Design review of an antibody Fv against the protease Prp

The target was the ribosomal processing cysteine protease Prp from Eubacteriales: MTTARFFTTGSRIDAVEVTGHAGYAEEGEDIVCAAVSANLDLTSCLLADVLGLDIKTEVDDEQARIRIELPKKLDEADEMQAQNALDALMLYFVNLKARYQDFIEVMEV

The starting Fv, with its heavy and light chains each numbered sequentially, was: VH: QVQLVQSGAEVKKPGASVKVSCKASGYTFTSLPMHWVRQAPGQGLEWMGYIIFKDSETKYNEKFKGKATMTSDTSASTAYMELSSLRSDDTAVYYCARENIWVTAMFYWGQGTTVTVSS VL: DIVMTQSPSTLSASVGDRVTITCKASQSIGHKVAWYQQKPGKAPKLLISDRSLKRSGVPSRFSGSGSGTEFTLTISSLQPDDFATYFCQQHFTYPYTFGQGTKLEIK

In silico complex, binder last:
Amino acid sequence: MTTARFFTTGSRIDAVEVTGHAGYAEEGEDIVCAAVSANLDLTSCLLADVLGLDIKTEVDDEQARIRIELPKKLDEADEMQAQNALDALMLYFVNLKARYQDFIEVMEV
Amino acid sequence: QVQLVQSGAEVKKPGASVKVSCKASGYTFTSLPMHWVRQAPGQGLEWMGYIIFKDSETKYNEKFKGKATMTSDTSASTAYMELSSLRSDDTAVYYCARENIWVTAMFYWGQGTTVTVSS
Amino acid sequence: DIVMTQSPSTLSASVGDRVTITCKASQSIGHKVAWYQQKPGKAPKLLISDRSLKRSGVPSRFSGSGSGTEFTLTISSLQPDDFATYFCQQHFTYPYTFGQGTKLEIK
């Protein structure tokens, strides 16, 4: 089961964290994991390379966890674009869950 | 906890062959590659290729085609790499390595198997 | 094959120094650069993948940056445990290729 957690303060998405099973994938989970990984990679590219934001990113062994975290404060233009990127990521995961409901959970924390 | 445990050191004569094993524990992704990487004494790292346990798909670095043969036993969670027609310049440490599900870089490494080819 | 050219080959530094290791790819690899630390007699240890994605447990003083064909690993305040050999690697396309290595030595 892939779980995507969007961490918020009020309406602001501060971070996204995705966990999966370390060392295990069921039939069908490979498709979901590939889609999730590609879109995390795309989002990271947009935030860090295109927008030039100083995001914090981390990957972890024990929970097969990957995390992308925004700086605590951004200027107004950067805040808007960063929120659009994370909103799009969340919507994509919700659409992915609609097709693969047994393989992915999406939640706001 | 993911662990890759490799077979022990080998000393071989030129012309012989050697088979190195790598057993994975805590790692059951049969669709992700097991990579092999070598490091000659005092030198850098060279990617040799991979094997995918699920279908035994292999990809070899052209440099090692004909030298290396990668196989696997999915039920034993073990990959093998055989080196044939050994020469002294095949002396190296050979590593197995695996990806994390989120990244394609080599996240988990075996301890390495030293193969020494000498007369 | 994509050639990864790493510089410098040897770097002498003191505890507390800021050090930078550079890796240049012979063609664009997007952001698919990884950095490994290797101590004598040990397997390489992944520090950073995808240019700046840090492995959990890697100290905050390690960071990766760059774009296109030129990438850097930075250690902001060198510690005794950081004296090792560092390798960059492209994981953009097969065959995967590594830089020649940078030996970070105590001054």

Nothing was tested in an assay, and all structures and effects on binding were computed predictions.

The first variant changed heavy-chain Val103 to Ile and light-chain Leu53 to Ala, and its predicted recognition of the target was better. Val103 had made no lasting contact, whereas the longer Ile reached target Val59. Leu53 had rested against target Thr57, Glu58, Val59 and Ile66, of which Ala kept only Thr57. Shrinking one side chain may have made room for the other, though neither edit could be credited alone. Both were kept, and this variant became the parent, the design on which further edits were made.

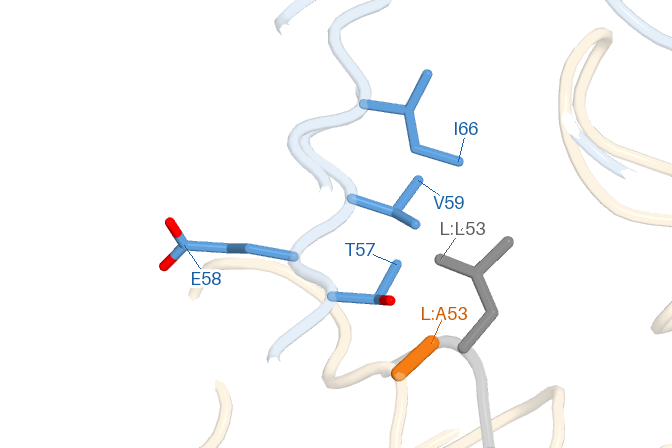
Light-chain Leu53 to Ala, with the old side chain in gray, the new one in orange, and target Thr57, Glu58, Val59 and Ile66 in blue. Dashes in these pictures mark polar contacts in a single prediction; only those that persist from model to model count as bonds in the text.

Changing heavy-chain Asn100 to Phe was predicted to make binding stronger. In CDR-H3, the third heavy-chain binding loop, Asn had only grazed target Val59 and Asp61. Phe packed against both and against Ala64, while heavy-chain Ile101 gained contact with target Cys33 and Ile103 with target Ile66. A broad nonpolar ring probably covered this patch better than a small amide could. Phe100 was carried forward.

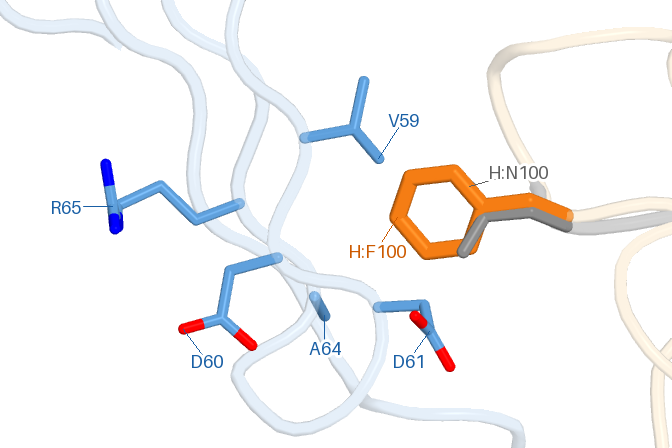
Heavy-chain Asn100 to Phe, beside target Val59, Asp61 and Ala64.

Heavy-chain Thr28 to Lys, together with light-chain Lys32 to Leu, sharply lowered predicted binding. Thr28 had lain against target Tyr24 and hydrogen bonded to the backbone of Gly23 and Ala25, while Lys32 had formed a salt bridge with target Asp41. The variant could not be placed reliably on the target. Leu cannot pair with an acid, which offered one explanation, but the heavy-chain edit may also have mattered. The parent was retained.

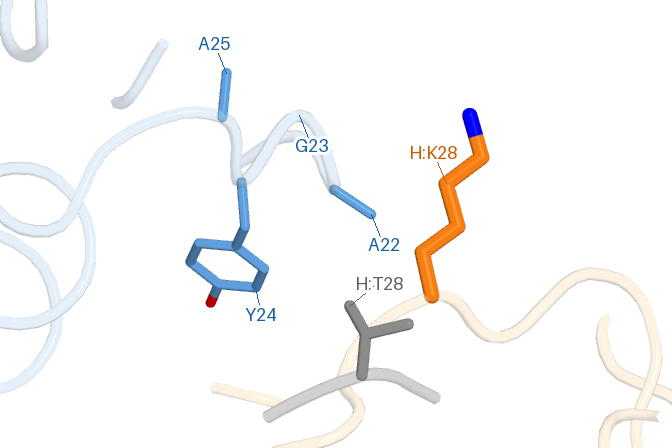
Heavy-chain Thr28 to Lys, beside target Gly23, Tyr24 and Ala25.

In the variant with heavy-chain Phe100 to Tyr and light-chain Arg55 to Lys, modelled recognition was far poorer. Tyr kept the ring's contacts and added hydrogen bonds to the backbone of target Asp60 and Arg65. Lys, although still positive, lost the salt bridge from Arg55 to target Asp61 and merely brushed Val59. Heavy-chain Ile103 also left target Ile66. Two conservative edits were thus costly in combination, and neither was kept.

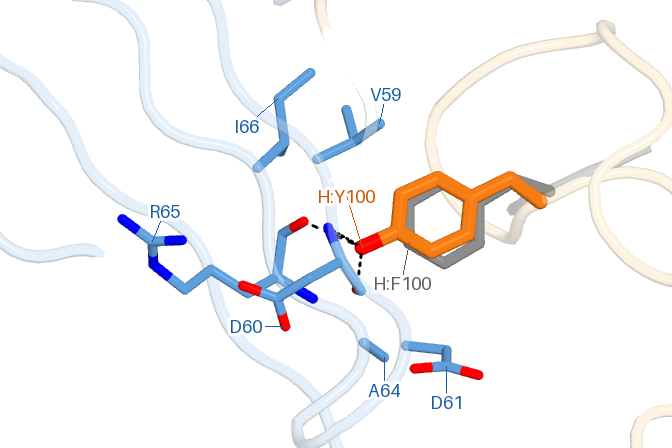
Heavy-chain Phe100 to Tyr, with target Val59, Asp60, Asp61, Ala64 and Arg65.

For heavy-chain Tyr27 to Asn with light-chain Lys54 to Thr, the prediction was stronger binding. Position 27 traded a backbone hydrogen bond with target Gly23 for a bond to the His21 backbone and packing on Ala22. Thr54 preserved the main-chain pairing with target Thr57 and Val59 and added a bond to the Thr57 backbone. Thr favors extended strands, so it may have steadied that pairing. Heavy-chain Thr28 and Phe29 lost contacts around target Gly23 and Tyr24, suggesting that those were dispensable. Both edits entered the parent.

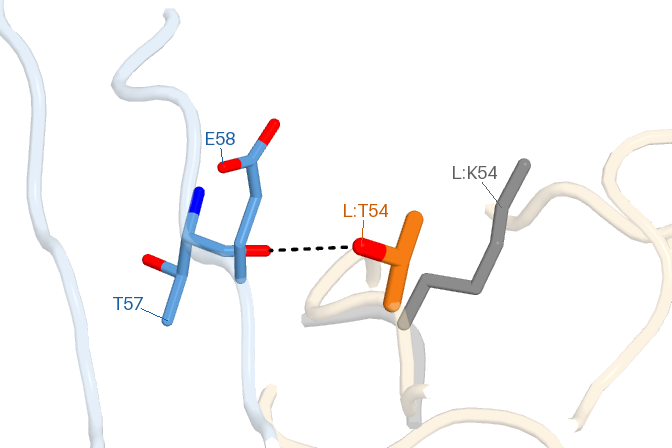
Light-chain Lys54 to Thr, next to target Thr57 and Glu58.

Heavy-chain Gly26 to Asp with heavy-chain Phe100 to Ile greatly lowered computed binding. Gly26 had skimmed target Tyr24, and Asp found no stable partner. Ile100 held on to target Asp61 but not Val59 or Ala64, and the heavy-chain Ile101 backbone lost its hydrogen bond to target Ser37. This suggested that position 100 needed a ring's shape as well as hydrophobicity, although Asp26 could have contributed. Both edits were dropped.

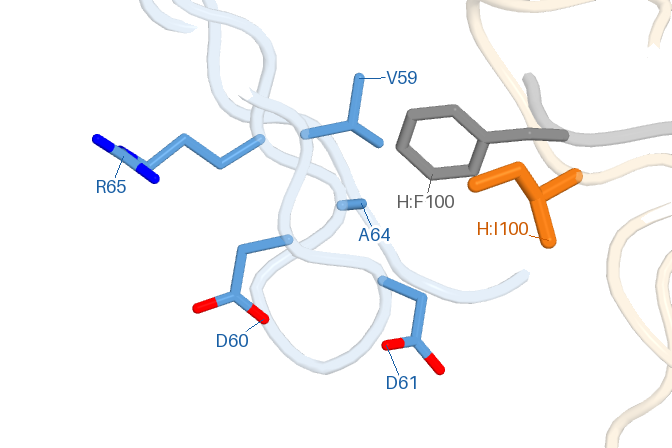
Heavy-chain Phe100 to Ile, near target Val59, Asp61 and Ala64.

With heavy-chain Trp102 to Leu and light-chain Thr54 to Tyr, predicted recognition was much poorer. Trp102 had sat among target Val18, Cys33, Val36, Leu40 and Ile66 and donated a hydrogen bond to the Ala64 backbone, while Thr54 had paired with the target strand at Thr57 and Val59. No dependable bound structure emerged. Leu is smaller than Trp and has no side-chain donor, so it plausibly left the pocket underfilled, but the effect of Tyr54 could not be separated. The parent stood.

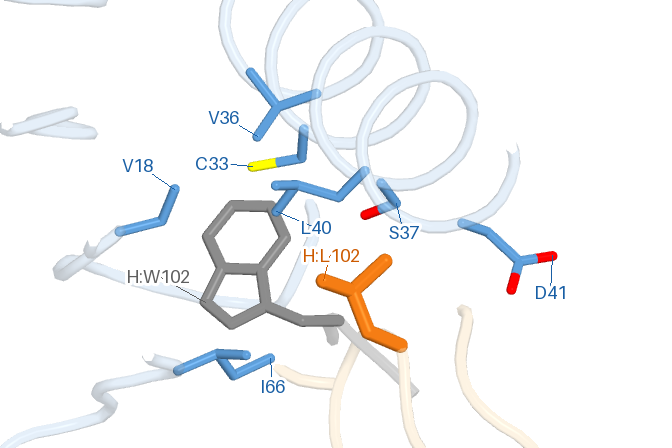
Heavy-chain Trp102 to Leu, among target Val18, Cys33, Val36, Leu40 and Ile66.

Light-chain Thr93 to Ile was predicted to make binding about the same. Neither side chain at this CDR-L3 position engaged the target consistently, so the added hydrophobic surface apparently had nothing on Prp to bury. The variant did not replace the parent.

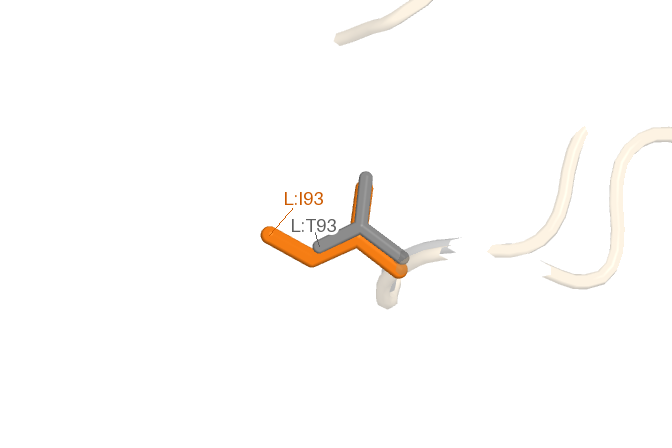
Light-chain Thr93 to Ile, with no target residue close enough to be drawn.

Light-chain Lys32 to Ser plus light-chain Arg51 to Leu lowered modelled binding steeply. In the parent, Lys32 paired with target Asp41, and Arg51 lay just within reach of target Ala48 and Leu53. The variant's placement was too uncertain to read contacts from. Removing positive charges beside an acidic stretch of target helix was a reasonable suspect, and neither edit was adopted.

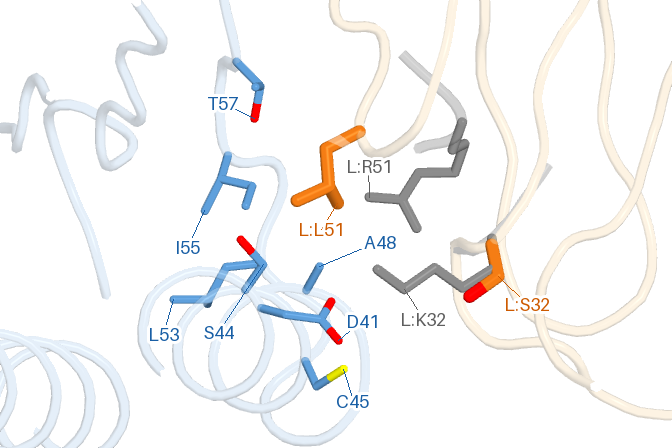
Light-chain Arg51 to Leu and Lys32 to Ser, laid onto the parent's pose near target Asp41, Ala48 and Leu53.

In the variant combining light-chain Thr93 to Ile with light-chain Tyr96 to Trp, computed recognition was better. Neither position held a steady contact with the target before or after, and the only gain was heavy-chain Trp102 against target Arg65. Since Ile93 alone had been neutral, the benefit probably came from Trp96 or from the pair. Direct contacts did not explain it, though Trp96 might have supported CDR-H3 from behind. Both edits joined the parent.

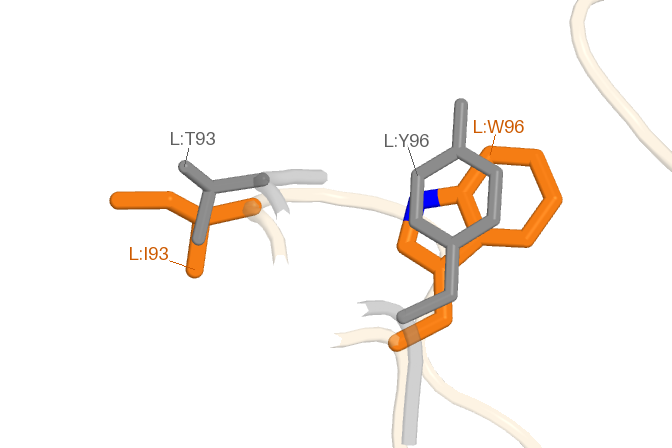
Light-chain Thr93 to Ile and Tyr96 to Trp, with no target residue near enough to be shown.

Returning heavy-chain Asn27 to Tyr and heavy-chain Phe100 to Asn was expected to make binding far weaker. Tyr27 gave up target Ala22 for a glancing contact with Gly23. Asn100 lost target Ala64 and scarcely reached Val59 and Asp61. The result agreed with the earlier gain from Phe100 alone, although position 27 may have shared in the loss. The parent kept Asn27 and Phe100.

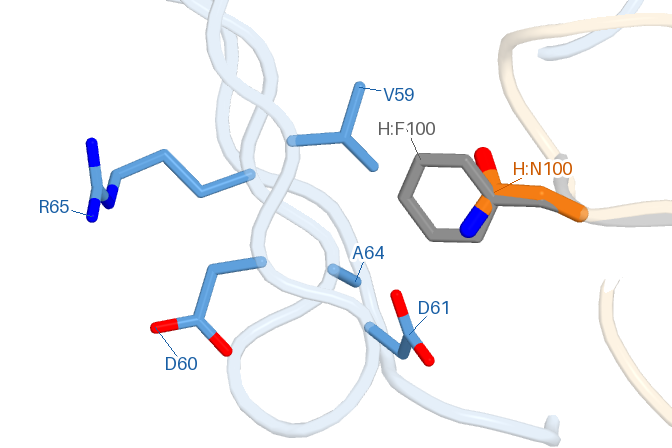
Heavy-chain Phe100 to Asn, facing target Val59, Asp61 and Ala64.

Heavy-chain Ser31 to Tyr with light-chain Ala53 to His cut predicted binding severely. Tyr31 leaned on target Asp30 without the hydrogen bond that Ser had made. His53 added a hydrogen bond to target Thr57, but neighboring light-chain Thr54 lost its backbone bonds to Thr57 and Val59. Bulk at position 53 may have pried the backbones apart, although the starting Leu had allowed that pairing, so size alone was not the answer. Neither edit was kept.

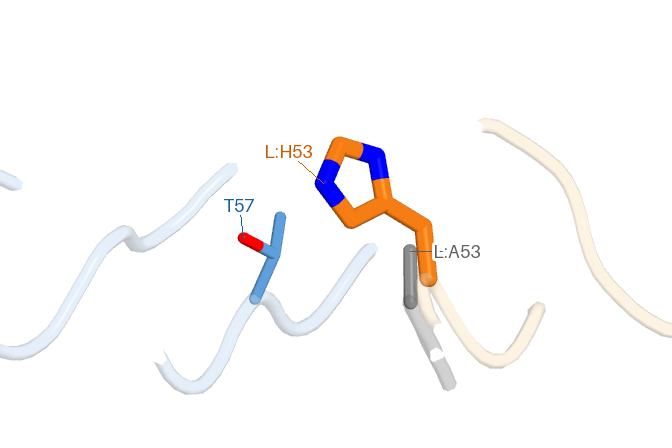
Light-chain Ala53 to His, against target Thr57.

In the variant with heavy-chain Trp102 to Leu and light-chain Ser52 to Tyr, predicted recognition was far poorer. Trp102 had filled its largely nonpolar pocket, whereas Ser52 had only skirted target Ile55 and Thr57. The new complex could not be modelled with confidence. Leu102 had now given this result with different companion edits, which pointed toward the missing Trp without isolating it. The parent was unchanged.

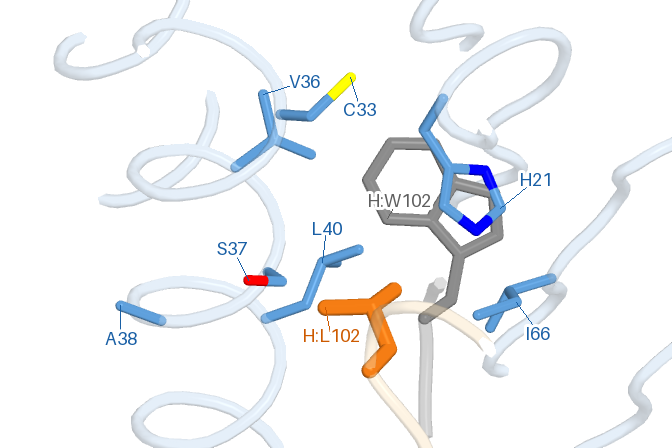
Heavy-chain Trp102 to Leu, with target Cys33, Val36, Ser37, Leu40 and Ile66.

Heavy-chain Asn27 to Leu and light-chain Lys32 to Asn were together predicted to make binding much weaker. Leu27 left target Ala22 and only brushed Gly23 and Tyr24. The short, neutral Asn32 lost the salt bridge to target Asp41. Light-chain His31 picked up a hydrogen bond to that acid and light-chain Arg51 paired with target Asp49, but these apparently did not compensate. The variant was set aside.

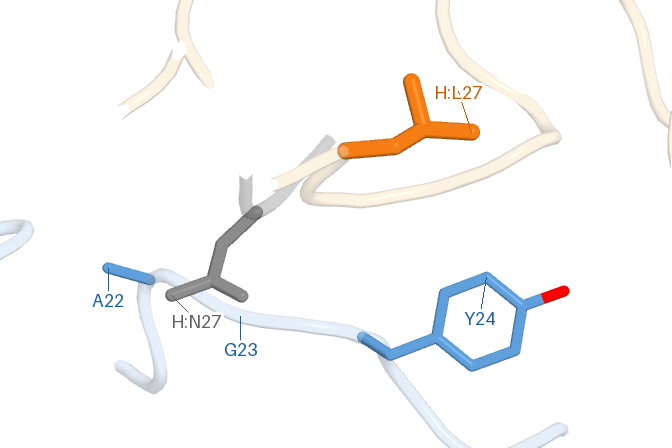
Heavy-chain Asn27 to Leu, beside target Ala22, Gly23 and Tyr24.

Heavy-chain Phe107 to Asn with light-chain Arg51 to Lys lowered computed binding by a wide margin. Phe107 had covered target Val59 and Asp61. Asn offered only a hydrogen bond to Asp61, and heavy-chain Tyr108 lost its hold on that residue. Lys51 gave up faint contacts with target Ala48, Leu53 and Asp54. The missing aromatic packing seemed the likelier cause, though it was not tested alone. Both edits were discarded.

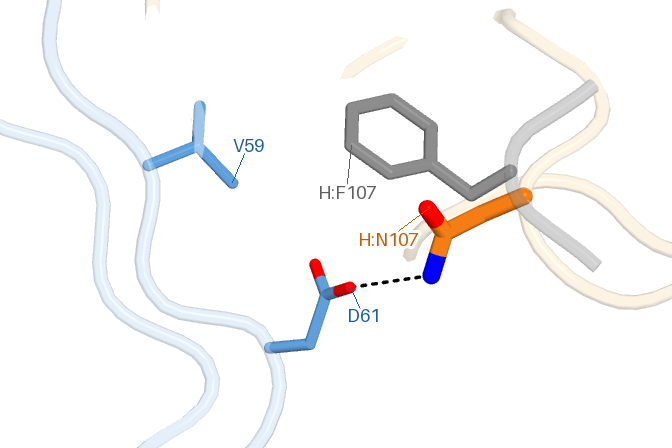
Heavy-chain Phe107 to Asn, next to target Val59 and Asp61.

With heavy-chain Phe100 to Tyr as the sole edit, modelled recognition was far poorer. The ring still met target Val59, Asp61 and Ala64, and it again bonded to the backbone of Asp60 and Arg65. However, heavy-chain Trp102 lost target Leu40, heavy-chain Tyr108 lost its hydrogen bond to target Asp61, and light-chain Asp50 came close to the like-charged target Asp41. Accommodating the hydroxyl may have shifted the Fv at a cost greater than its new bonds repaid. Phe100 stayed.

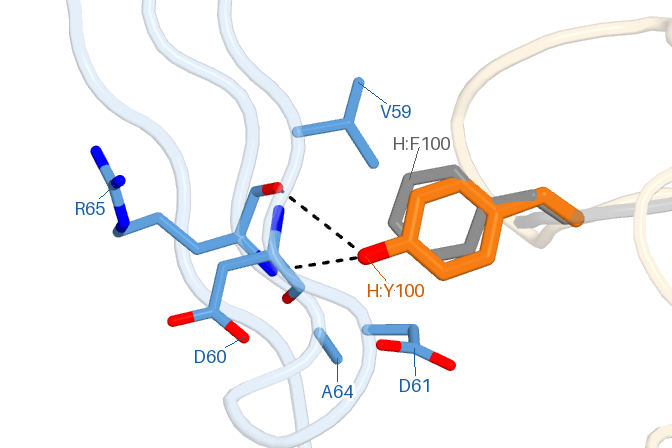
Heavy-chain Phe100 to Tyr, near target Val59, Asp60, Asp61, Ala64 and Arg65.

Heavy-chain Tyr108 to Arg with light-chain Gly30 to Ser kept predicted binding roughly steady. Arg replaced Tyr's packing and hydrogen bond at target Asp61 with salt bridges to Asp61 and Glu62. Ser30 turned a marginal contact with target Asp49 into a hydrogen bond. The new polar interactions may only have offset the lost packing and the cost of shedding water. The parent was retained.

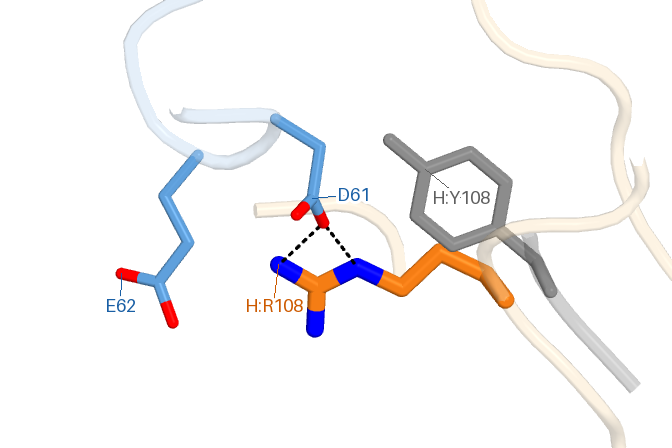
Heavy-chain Tyr108 to Arg, beside target Asp61 and Glu62.

Heavy-chain Phe29 to Tyr with heavy-chain Ile101 to Asp was predicted to make binding far weaker. Both original side chains had touched target Cys33, with Phe29 also on Ala25 and the Ile101 backbone bonded to Ser37. No trustworthy arrangement was found for the variant. A hydroxyl and a charge probably suited this nonpolar spot poorly, though their shares were unknown. Neither was carried forward.

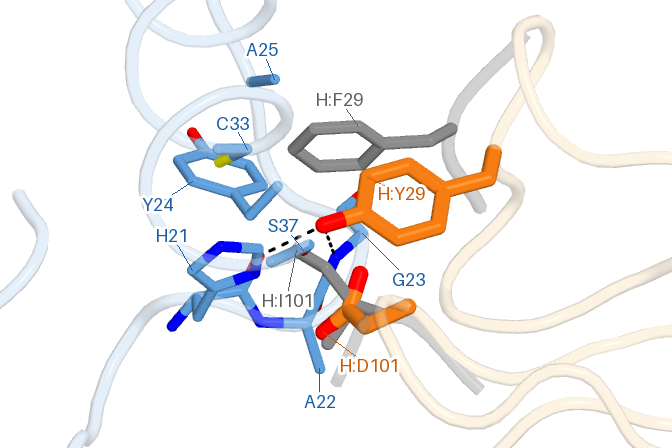
Heavy-chain Phe29 to Tyr and Ile101 to Asp, around target Ala25, Cys33 and Ser37.

The best design overall was the last parent, which was predicted to bind far better than the start and had a confidently modelled interface. It carried heavy-chain Tyr27 to Asn, Asn100 to Phe and Val103 to Ile, with light-chain Leu53 to Ala, Lys54 to Thr, Thr93 to Ile and Tyr96 to Trp.

Its sequence was: VH: QVQLVQSGAEVKKPGASVKVSCKASGNTFTSLPMHWVRQAPGQGLEWMGYIIFKDSETKYNEKFKGKATMTSDTSASTAYMELSSLRSDDTAVYYCAREFIWITAMFYWGQGTTVTVSS VL: DIVMTQSPSTLSASVGDRVTITCKASQSIGHKVAWYQQKPGKAPKLLISDRSATRSGVPSRFSGSGSGTEFTLTISSLQPDDFATYFCQQHFIYPWTFGQGTKLEIK

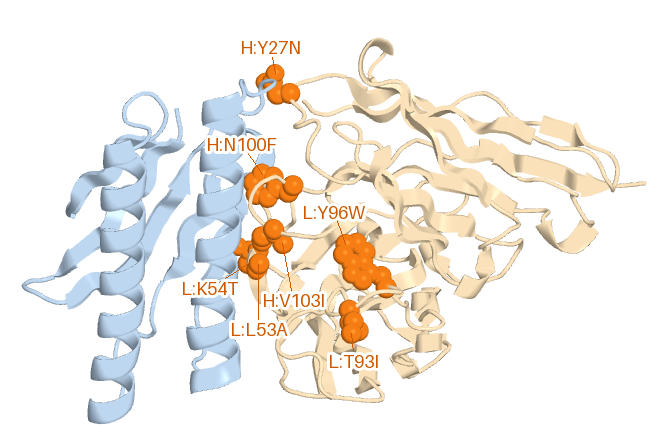
The whole final complex, with the target in pale blue, the binder in pale orange and the side chains that differ from the start as orange spheres.

The predictions favored a hydrophobic, aromatic CDR-H3 at the center of the interface. The firmest evidence was for Phe at heavy-chain 100, over target Val59, Asp61 and Ala64, where single edits showed it ahead of both Asn and Tyr. Paired edits also supported heavy-chain Trp102 in the pocket between the target's helix and strands, Phe107 over target Val59, Ile103 against target Ile66, and nonpolar Phe29 and Ile101 at target Cys33.

Around that core, the favored designs met target acids with specific partners: light-chain Lys32 for Asp41, light-chain Arg55 for Asp61, light-chain His31 for Asp49, and heavy-chain Ser31 and Lys54 for Asp30. They also kept the light-chain backbone paired with target Thr57 and Val59, with a small Ala at 53 and Thr at 54. Heavy-chain Asn27 against target Ala22 and light-chain Trp96 away from the target each accompanied a gain, while light-chain positions 30 and 93 and heavy-chain 108 tolerated the edits tried.

The predictions argued against smaller or more polar replacements in the hydrophobic core, against removing light-chain Lys32, and against disturbing the backbone pairing, though most of that evidence came from paired edits. Extra hydrogen bonds and salt bridges were no guarantee of better predicted binding when existing packing was lost along the way.